# A minibinder against a Campylobacterota cytochrome c

The binder covered a helical face of cytochrome c from Campylobacterota, where methionines, tyrosines and other nonpolar side chains lay among glutamines and basic residues. The target sequence may represent a single domain of the protein.

Target sequence: MAKKTVLVALMSSVILSAGVTYTKKDRIKDMQTMATAMQDIQNGFYYNNFDMIKVGAISLSNTIDRVEPPLEEIEEKDVMTRYVNNKVQITNRIKKKINRKIKTLLERFKSGDPTQAIQAYTKIARECMACHVQLRKW

Starting 90-residue minibinder: SDDDDDAAARALVASFASDASALIEELRNLPTTNHKRAGELAKRFKDALVDVVDKLQGVRNERLRLQLLLEVLQYYKQFMAIYVAKFMQN

Co-folded model of the target and the binder:
């Protein structure tokens, strides 16, 4: 009778996140990347080019998923926890709206409804502006 | 009448274009250190954009609606290109 000792390495799930910090520089670069992605999507509408829209939409979605609120500018004494939670909530809400509208954009364009696709894109543009207005420190 | 509705939609976008052009020009000339005014211009641009897009939702002429939305989005493209380049640094 052969006993196989299964060494279940209990995951020391201590994932050290040290050294992975989202900085103001990272946020500026991501905003520039998203601006380029928005331009590519808009040009895809002018050229009626789904591949261009899709590439831009993927870039936008991947980039917005990385964005974090501008927490490095928070003064320690000004109700740190409430301020952080508010900024995080606003950012997460905008990310979810943008990603939902990206899906709508791609579905409508693919189904041959460019008017509804451009309306979804316009709503993405509104959310981008809302983020800048609400979080203007970036 | 459909012609009257189309004329009203074109007038709406013309009014937006005038306002957006003024905001873009002020943003273009704004010193990069004036983040407060840049934020005020962004808010005004957002409010104008939201208003025109919402009103264009009611345009029944789908071809015209598409054309007008693309025209509006050219101003959005210009504004954001300048805003990001000048005020999203360091």
């Amino acid at each position: 009778m052969a006993k196989k000792t299964v060494l279940v390495a209990l995951m020391s799930s201590v994932i050290l996140s040290a050294g992975v910090t989202y900085t103001k520089k990272d946020r500026i670069k991501d905003m520039q990347t998203m601006a380029t992605a928005m331009q590519d999507i808009q040009n895809g509408f002018y050229y009626n080019n789904f591949d261009m829209i899709k590439v831009g939409a993927i870039s936008l979605s991947n980039t917005i998923d990385r964005v974090e609120p501008p927490l490095e500018e928070i003064e320690e004494k000004d109700v740190m926890t409430r301020y952080v939670n508010n900024k995080v909530q606003i950012t997460n809400r905008i990310k979810k709206k943008i990603n939902r509208k990206i899906k709508t954009l791609l579905e409508r364009f693919k189904s041959g409804d460019p008017t509804q696709a451009i309306q979804a894109y316009t709503k993405i543009a509104r959310e981008c502006m809302a983020c800048h207005v609400q979080l203007r420190k970036w | 009448s459909d012609d009257d509705d189309d004329a009203a939609a074109r007038a709406l976008v013309a009014s937006f274009a005038s306002d957006a052009s003024a905001l873009i020009e002020e943003l273009r000339n704004l010193p990069t250190t004036n983040h407060k005014r840049a934020g005020e211009l962004a808010k005004r641009f957002k409010d104008a954009l939201v208003d025109v897009v919402d009103k264009l939702q009611g345009v029944r002429n789908e071809r015209l609606r598409l054309q007008l939305l693309l025209e509006v989005l050219q101003y959005y493209k210009q504004f954001m290109a300048i805003y990001v380049a000048k005020f999203m640094q360091n």

At the start, the binder's second helix lay along the target from Thr122 to Val133. Its third helix ran from target Ile118 and Tyr46 past Met129 to His132. Structures and effects on binding all came from prediction, so they are presumably reasonable guesses and none was measured. Each step applied one or more substitutions to the binder and was compared with the running best.

## 1. V53I/F79Q/N90T

V53I/F79Q/N90T was predicted to bind worse than the starting design and could not be placed confidently. Binder Val53 had rested on target Thr122 and Phe79 on target Met129, while Asn90 made a backbone hydrogen bond to target Lys24. A polar glutamine may have suited the methionine poorly, but the three effects could not be separated.

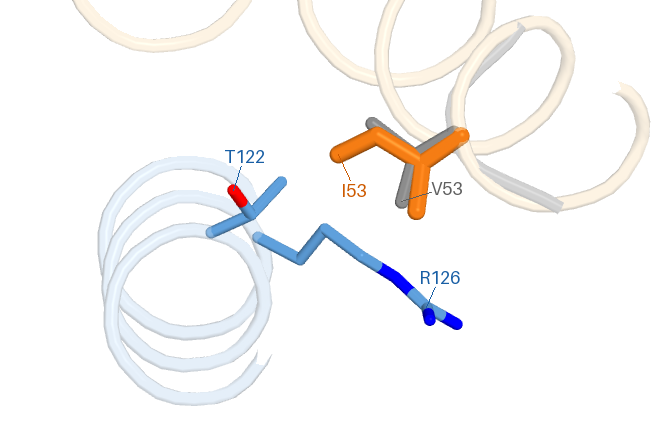
V53I near target Thr122 and Arg126, overlaid on the earlier pose, with the old side chain gray, the new one orange and target residues blue. Each close-up shows one of several predicted models, with close polar atoms joined by dashes; only those that persist from model to model count as bonds in the text.

## 2. V50R/A81S

The calculation disfavored V50R/A81S, leaving its position on the target uncertain. Val50, on the second helix, had packed against target Arg126, whereas Ala81 only grazed target Gln39. An arginine beside another arginine plausibly brought charge repulsion.

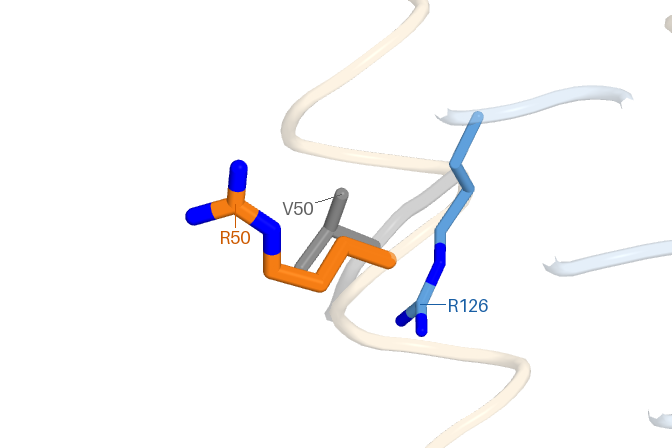
V50R beside target Arg126.

## 3. L73W/Q74M/Y76L

With L73W/Q74M/Y76L, the modelled interface deteriorated sharply and no reliable pose emerged. All three sat in the middle of the third helix. Leu73 had fitted against target Ile118, Tyr121 and Thr122, Gln74 had hydrogen-bonded to target Tyr46, and Tyr76 had covered target Met38, Ala125 and Met129. The variant altered the packing and removed a polar side chain at once, and either could have mattered.

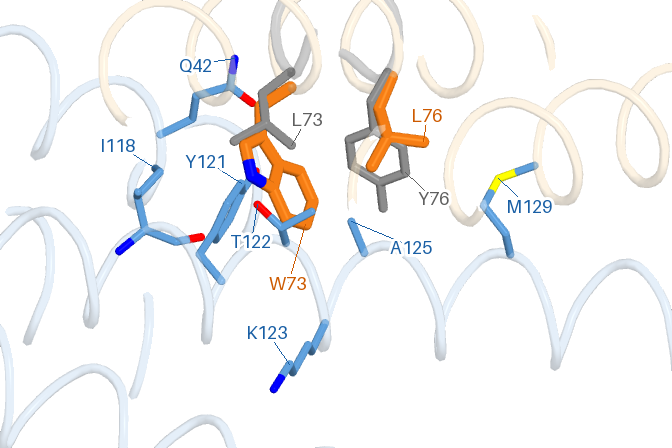
L73W and Y76L on the earlier pose, among target Ile118, Tyr121, Thr122, Ala125 and Met129.

## 4. L70Y/L73Y/Y83F

L70Y/L73Y/Y83F was predicted to impair binding severely, and its placement was unresolved. Binder Leu70 had lain on target Tyr46 and Ile118, a helical turn from Leu73, and Tyr83 on target His132. Two rigid rings may have been hard to accommodate where the leucines had been, although Phe83's share was unknown.

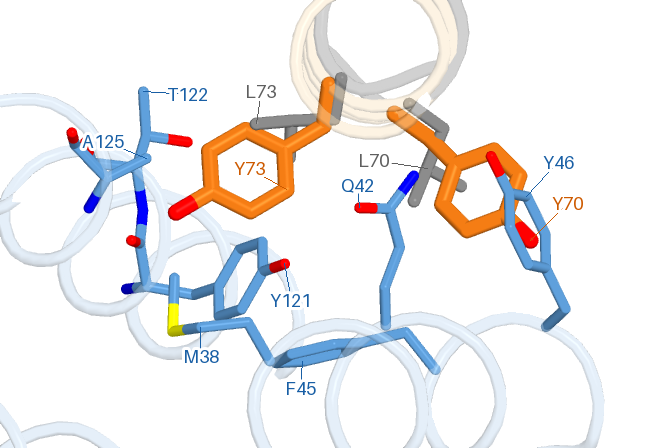
L70Y and L73Y superimposed on the earlier pose, near target Gln42, Phe45, Tyr46 and Tyr121.

## 5. R65Y

R65Y was predicted to bind better and became the running best. Early in the third helix, Arg65 had only brushed target Thr115, Gln116 and Gln119. The tyrosine packed on Thr115 and Gln119 and hydrogen-bonded to the latter, so a ring with a polar tip apparently suited this edge in this pose. Farther away, binder Met88 gained contact with target Ile28.

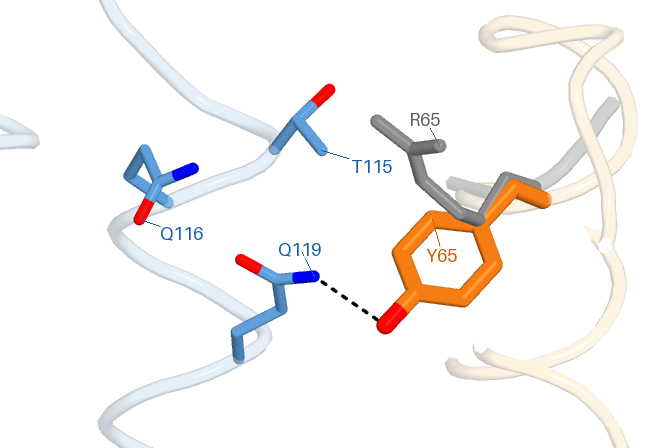
R65Y beside target Thr115, Gln116 and Gln119.

## 6. Y76N

Y76N alone was strongly disfavored by the calculation, which found no convincing pose. The short, polar asparagine presumably could not replace a ring that had spanned target Met38, Ala125 and Met129 in the starting design. This single substitution showed directly that position 76 mattered to the prediction.

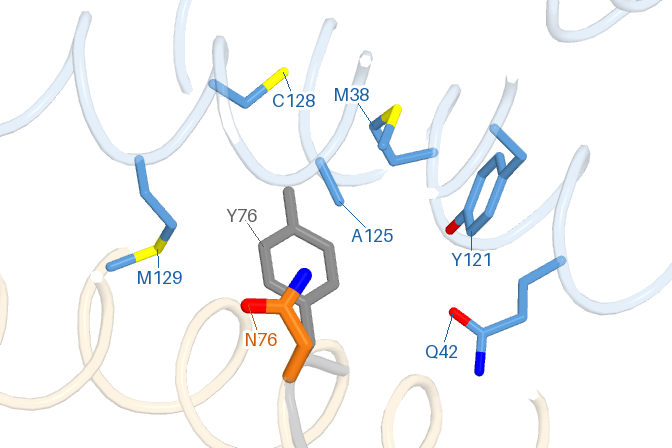
Y76N laid onto the earlier pose, near target Met38, Tyr121, Ala125 and Met129.

## 7. Y76L/M80W/M88N

Binding was predicted to be much worse for Y76L/M80W/M88N, again without a dependable pose. Besides losing the Tyr76 ring, the binder exchanged Met80, which had lain on target Met129 and His132, for a bulky tryptophan. Its loop residue Met88, previously on target Ile28 and Met31, became polar. Leucine may have been too small at 76, but was never tested alone.

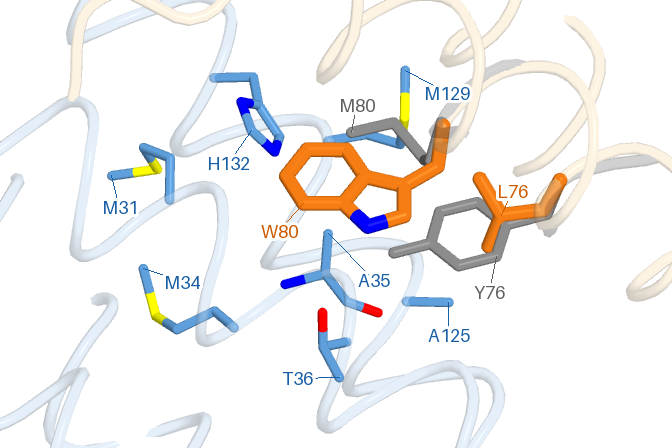
Y76L and M80W overlaid on the earlier pose, near target Ala35, Ala125, Met129 and His132.

## 8. N90H

N90H left predicted binding essentially unchanged and was not kept. In the running best, the binder's last residue made only glancing contact with target Ile28, and histidine did the same.

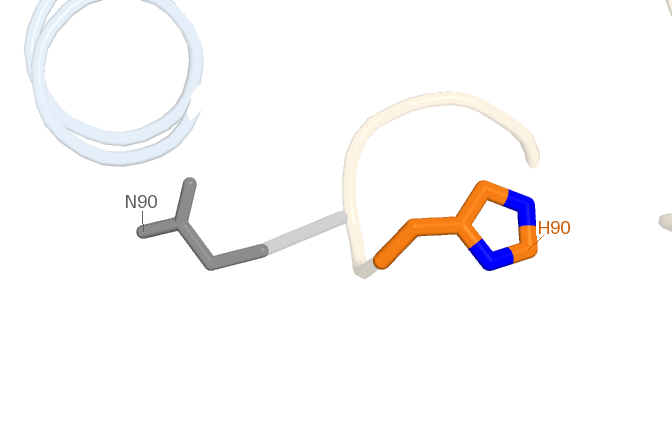
N90H, with the old binder laid onto the new pose and no target residue close enough to draw.

## 9. D54L/L69I/L73S

The modelled interface deteriorated greatly with D54L/L69I/L73S, and the binder had no well-defined position. Leucine could not keep the salt bridge from binder Asp54 to target Arg126. Binder Leu69 and Leu73 had both packed on target Ile118, and a small, polar serine at 73 probably left that nonpolar patch poorly covered.

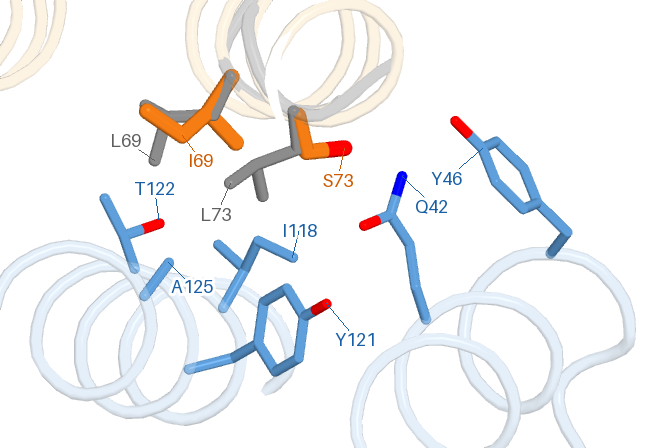
L73S and L69I on the earlier pose, near target Gln42, Ile118, Tyr121 and Thr122.

## 10. L66I/L73F/M88G

L66I/L73F/M88G was predicted to bind worse. Ile66 kept target Ile118 and added Pro114. Phe73 retained the backbone hydrogen bond to target Gln42 but traded Ile118 for Thr122 and Ala125. Gly88 gave up the methionine's packing on target Ile28 and Met31, and binder Lys77 lost its contacts with target Gln42 and Asn43. The losses apparently outweighed the gains.

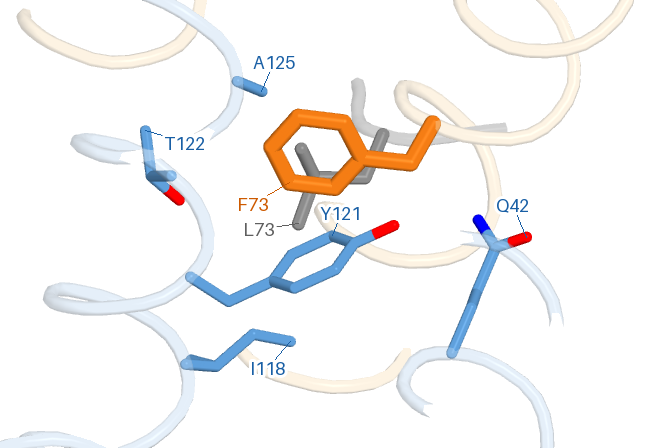
L73F among target Gln42, Ile118, Tyr121, Thr122 and Ala125.

## 11. K46M/N90H

K46M/N90H was predicted to improve binding greatly, and both substitutions were carried forward. On the second helix, Lys46 had touched target Met129 and Ala130, whereas Met46 packed on Ala125, Arg126 and Met129. His90 made a backbone hydrogen bond to target Arg136.

Neighboring contacts shifted too. Binder Asp47 took over the salt bridge to target Arg126 from Asp54, binder Ala42 and Leu49 reached target Met129 and Thr122 respectively, and binder Tyr65 lost its packing on target Gln119. Since N90H alone had been neutral, the gain pointed to K46M, at least alongside His90. Methionine probably offered nonpolar packing without putting a positive charge near Arg126.

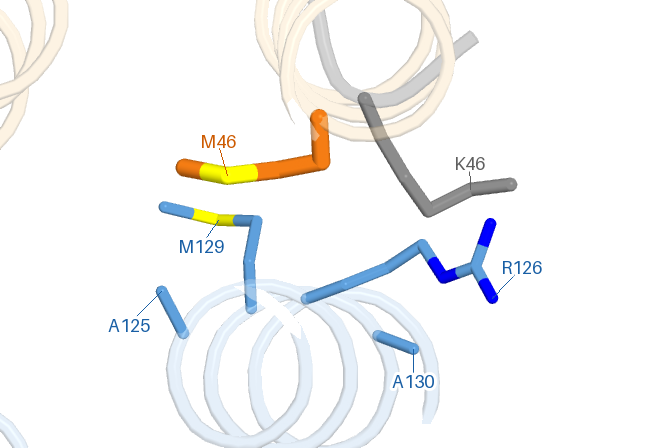
K46M against target Ala125, Arg126, Met129 and Ala130.

## 12. L49A/L70M/L73F

The calculation heavily disfavored L49A/L70M/L73F and gave no trustworthy pose. Alanine shortened the side chain that had just reached target Thr122. The other substitutions reshaped the binder where it met target Tyr46, Ile118 and Tyr121. All three new residues were nonpolar, suggesting that shape mattered as well as hydrophobicity.

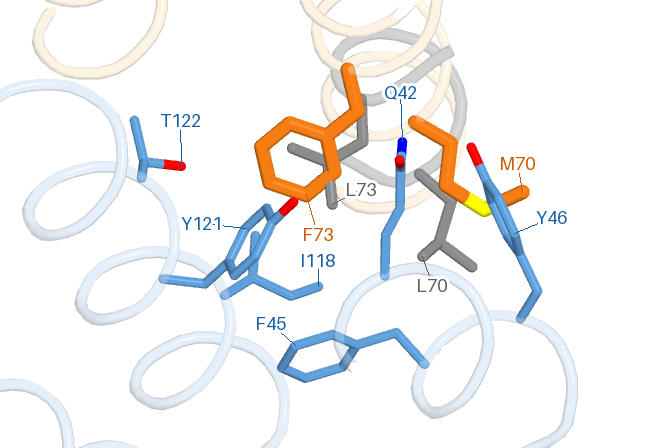
L73F and L70M near target Gln42, Phe45, Tyr46, Ile118 and Tyr121.

## 13. L66W/L70V/Y83S

L66W/L70V/Y83S was predicted to bind far worse. Trp66 met target Ile118 instead of Pro114 and Thr115, and the shorter Val70 scarcely reached target Tyr46. Ser83 touched target Trp138 but lost the tyrosine's packing on Met129 and His132 and its hydrogen bond to His132. Binder Leu73 also left target Ile118. New contacts around target Lys137 and Trp138 evidently did not compensate.

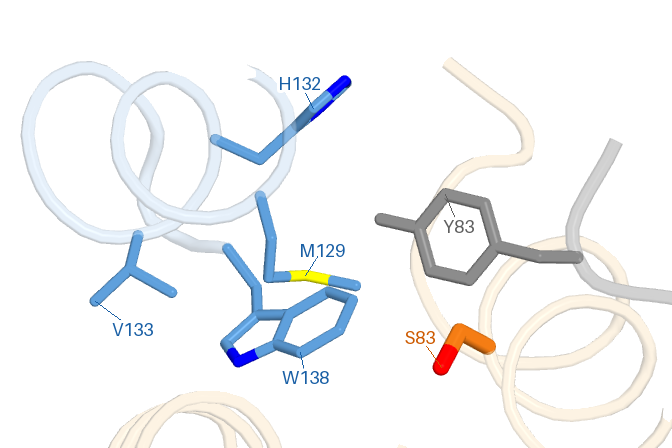
Y83S near target Met129, His132, Val133 and Trp138.

## 14. E25D/T33S/Y65R

The modelled interface improved with E25D/T33S/Y65R, which became the running best. Positions 25, in the first helix, and 33, in a loop, had no steady target contact before or after. Tyr65 had by now been packing only on target Thr115, and the restored arginine both packed on it and hydrogen-bonded to it. Binder Val53 gained target Ile118, while Asp54 gained a hydrogen bond to target Gln119 and a salt bridge to Lys123.

The contrast with step 5 suggested that the preference at 65 depended on the surrounding pose, though indirect effects of the other two substitutions could not be excluded.

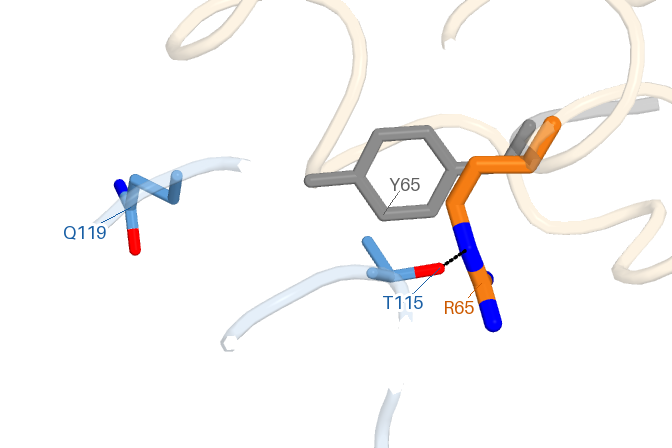
Y65R beside target Thr115 and Gln119.

## 15. G39L/L73E/F87D

G39L/L73E/F87D was predicted to impair binding drastically, with no confident placement. Binder Gly39 and Phe87 had been peripheral, near target Val133 and His132 respectively. Glu73 put a charge where leucine had packed on target Ile118 and Tyr121, a likely but unproven cause.

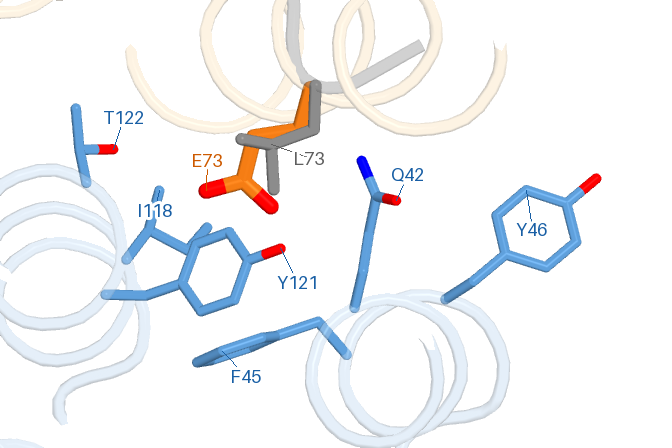
L73E superimposed on the earlier pose, near target Gln42, Phe45, Ile118 and Tyr121.

## 16. D54F/L73F

D54F/L73F was strongly disfavored by the calculation. Phe54 hardly touched target Gln119 and could make neither the aspartate's hydrogen bond to it nor the salt bridge to Lys123. Phe73 kept target Ile118 and Tyr121, but binder Val50, Val53 and Leu70 each lost packing. Missing polar bonds and a poorer helix fit could both have contributed.

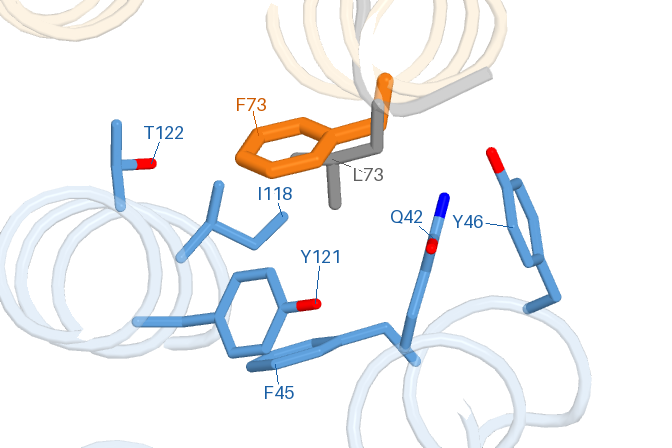
L73F near target Gln42, Ile118, Tyr121 and Thr122.

## 17. L49R/R65Q/L66F

With L49R/R65Q/L66F, the modelled interface deteriorated markedly. Arg49 still packed on target Thr122, but brought a positive charge toward an already basic helix. Gln65 lost the arginine's hydrogen bond to target Thr115, and binder Gln57 lost its bond to that residue's backbone. Phe66 added target Ile118 as binder Val53 left it, hinting that the ring displaced existing packing.

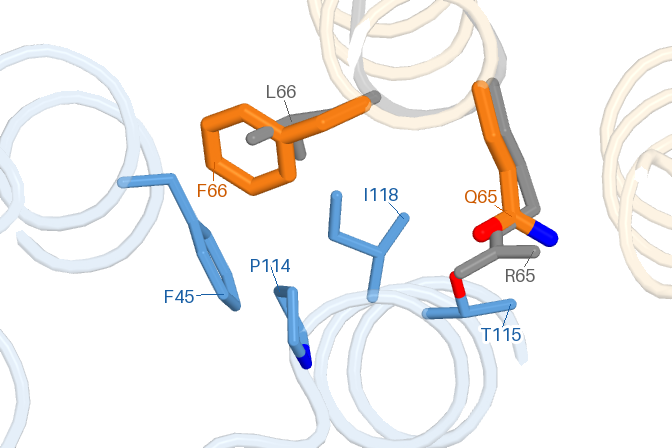
L66F and R65Q near target Phe45, Pro114, Thr115 and Ile118.

## 18. Q57L

Q57L made no appreciable difference to predicted binding and was not adopted. On the second helix, leucine preserved the glutamine's packing on target Thr115 and Gln119 but not its hydrogen bond to the Thr115 backbone. The salt bridge from binder Asp54 to target Lys123 also disappeared. The contacts did not explain why these losses cost so little.

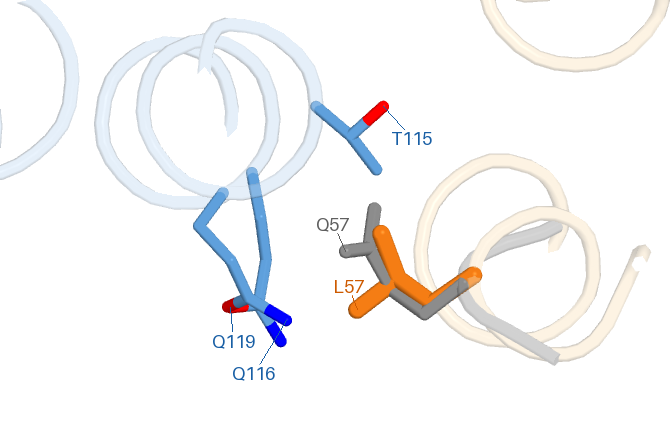
Q57L beside target Thr115, Gln116 and Gln119.

## The resulting design

The best design overall came from step 14. It carried E25D/T33S/K46M/N90H, with position 65 back to arginine. It was predicted to bind far better than the start, and its interface was modelled with confidence.

Final sequence: SDDDDDAAARALVASFASDASALIDELRNLPTSNHKRAGELAKRFMDALVDVVDKLQGVRNERLRLQLLLEVLQYYKQFMAIYVAKFMQH

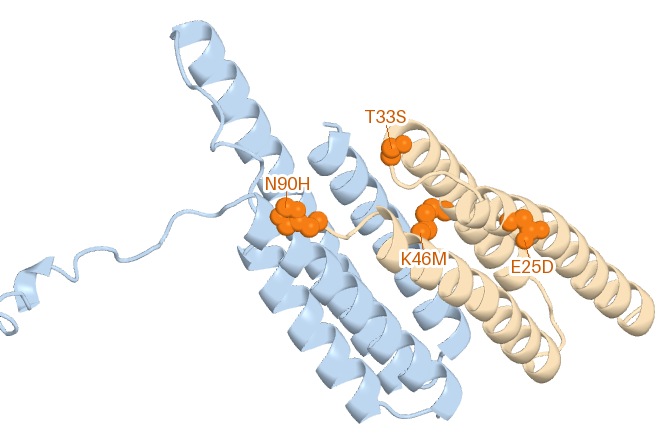
The final complex, with the target pale blue, the binder pale orange and side chains that differ from the start as orange spheres.

## What the predictions favored at this target

The predictions favored a well-fitted nonpolar center on the binder. Met46 lay on target Ala125, Arg126 and Met129, and the Tyr76 ring ended on target Tyr121 and Ala125. These two positions had the clearest evidence. Leucines at 66, 69, 70 and 73 covered the patch around target Pro114, Ile118, Tyr121 and Tyr46. Every variant that replaced Leu73 was disfavored, although each carried other substitutions. Binder Leu49, Val50 and Val53 surrounded target Thr122, while Met80, Tyr83 and Met88 extended the packing over target Met129, His132 and Met31.

Around that center, the favored design matched the target's polar groups. Binder Asp47 and Asp54 paired with target Arg126 and Lys123, and binder Gln74 and Tyr83 hydrogen-bonded to target Tyr46 and His132. Position 65 could use tyrosine or arginine depending on context, and positions 57 and 90 each tolerated a substitution.

The calculations argued against a small polar residue at 76. Less directly, they argued against positive charge facing target Arg126, nonpolar replacements for Asp54, and aromatic, polar or charged residues in place of the central leucines.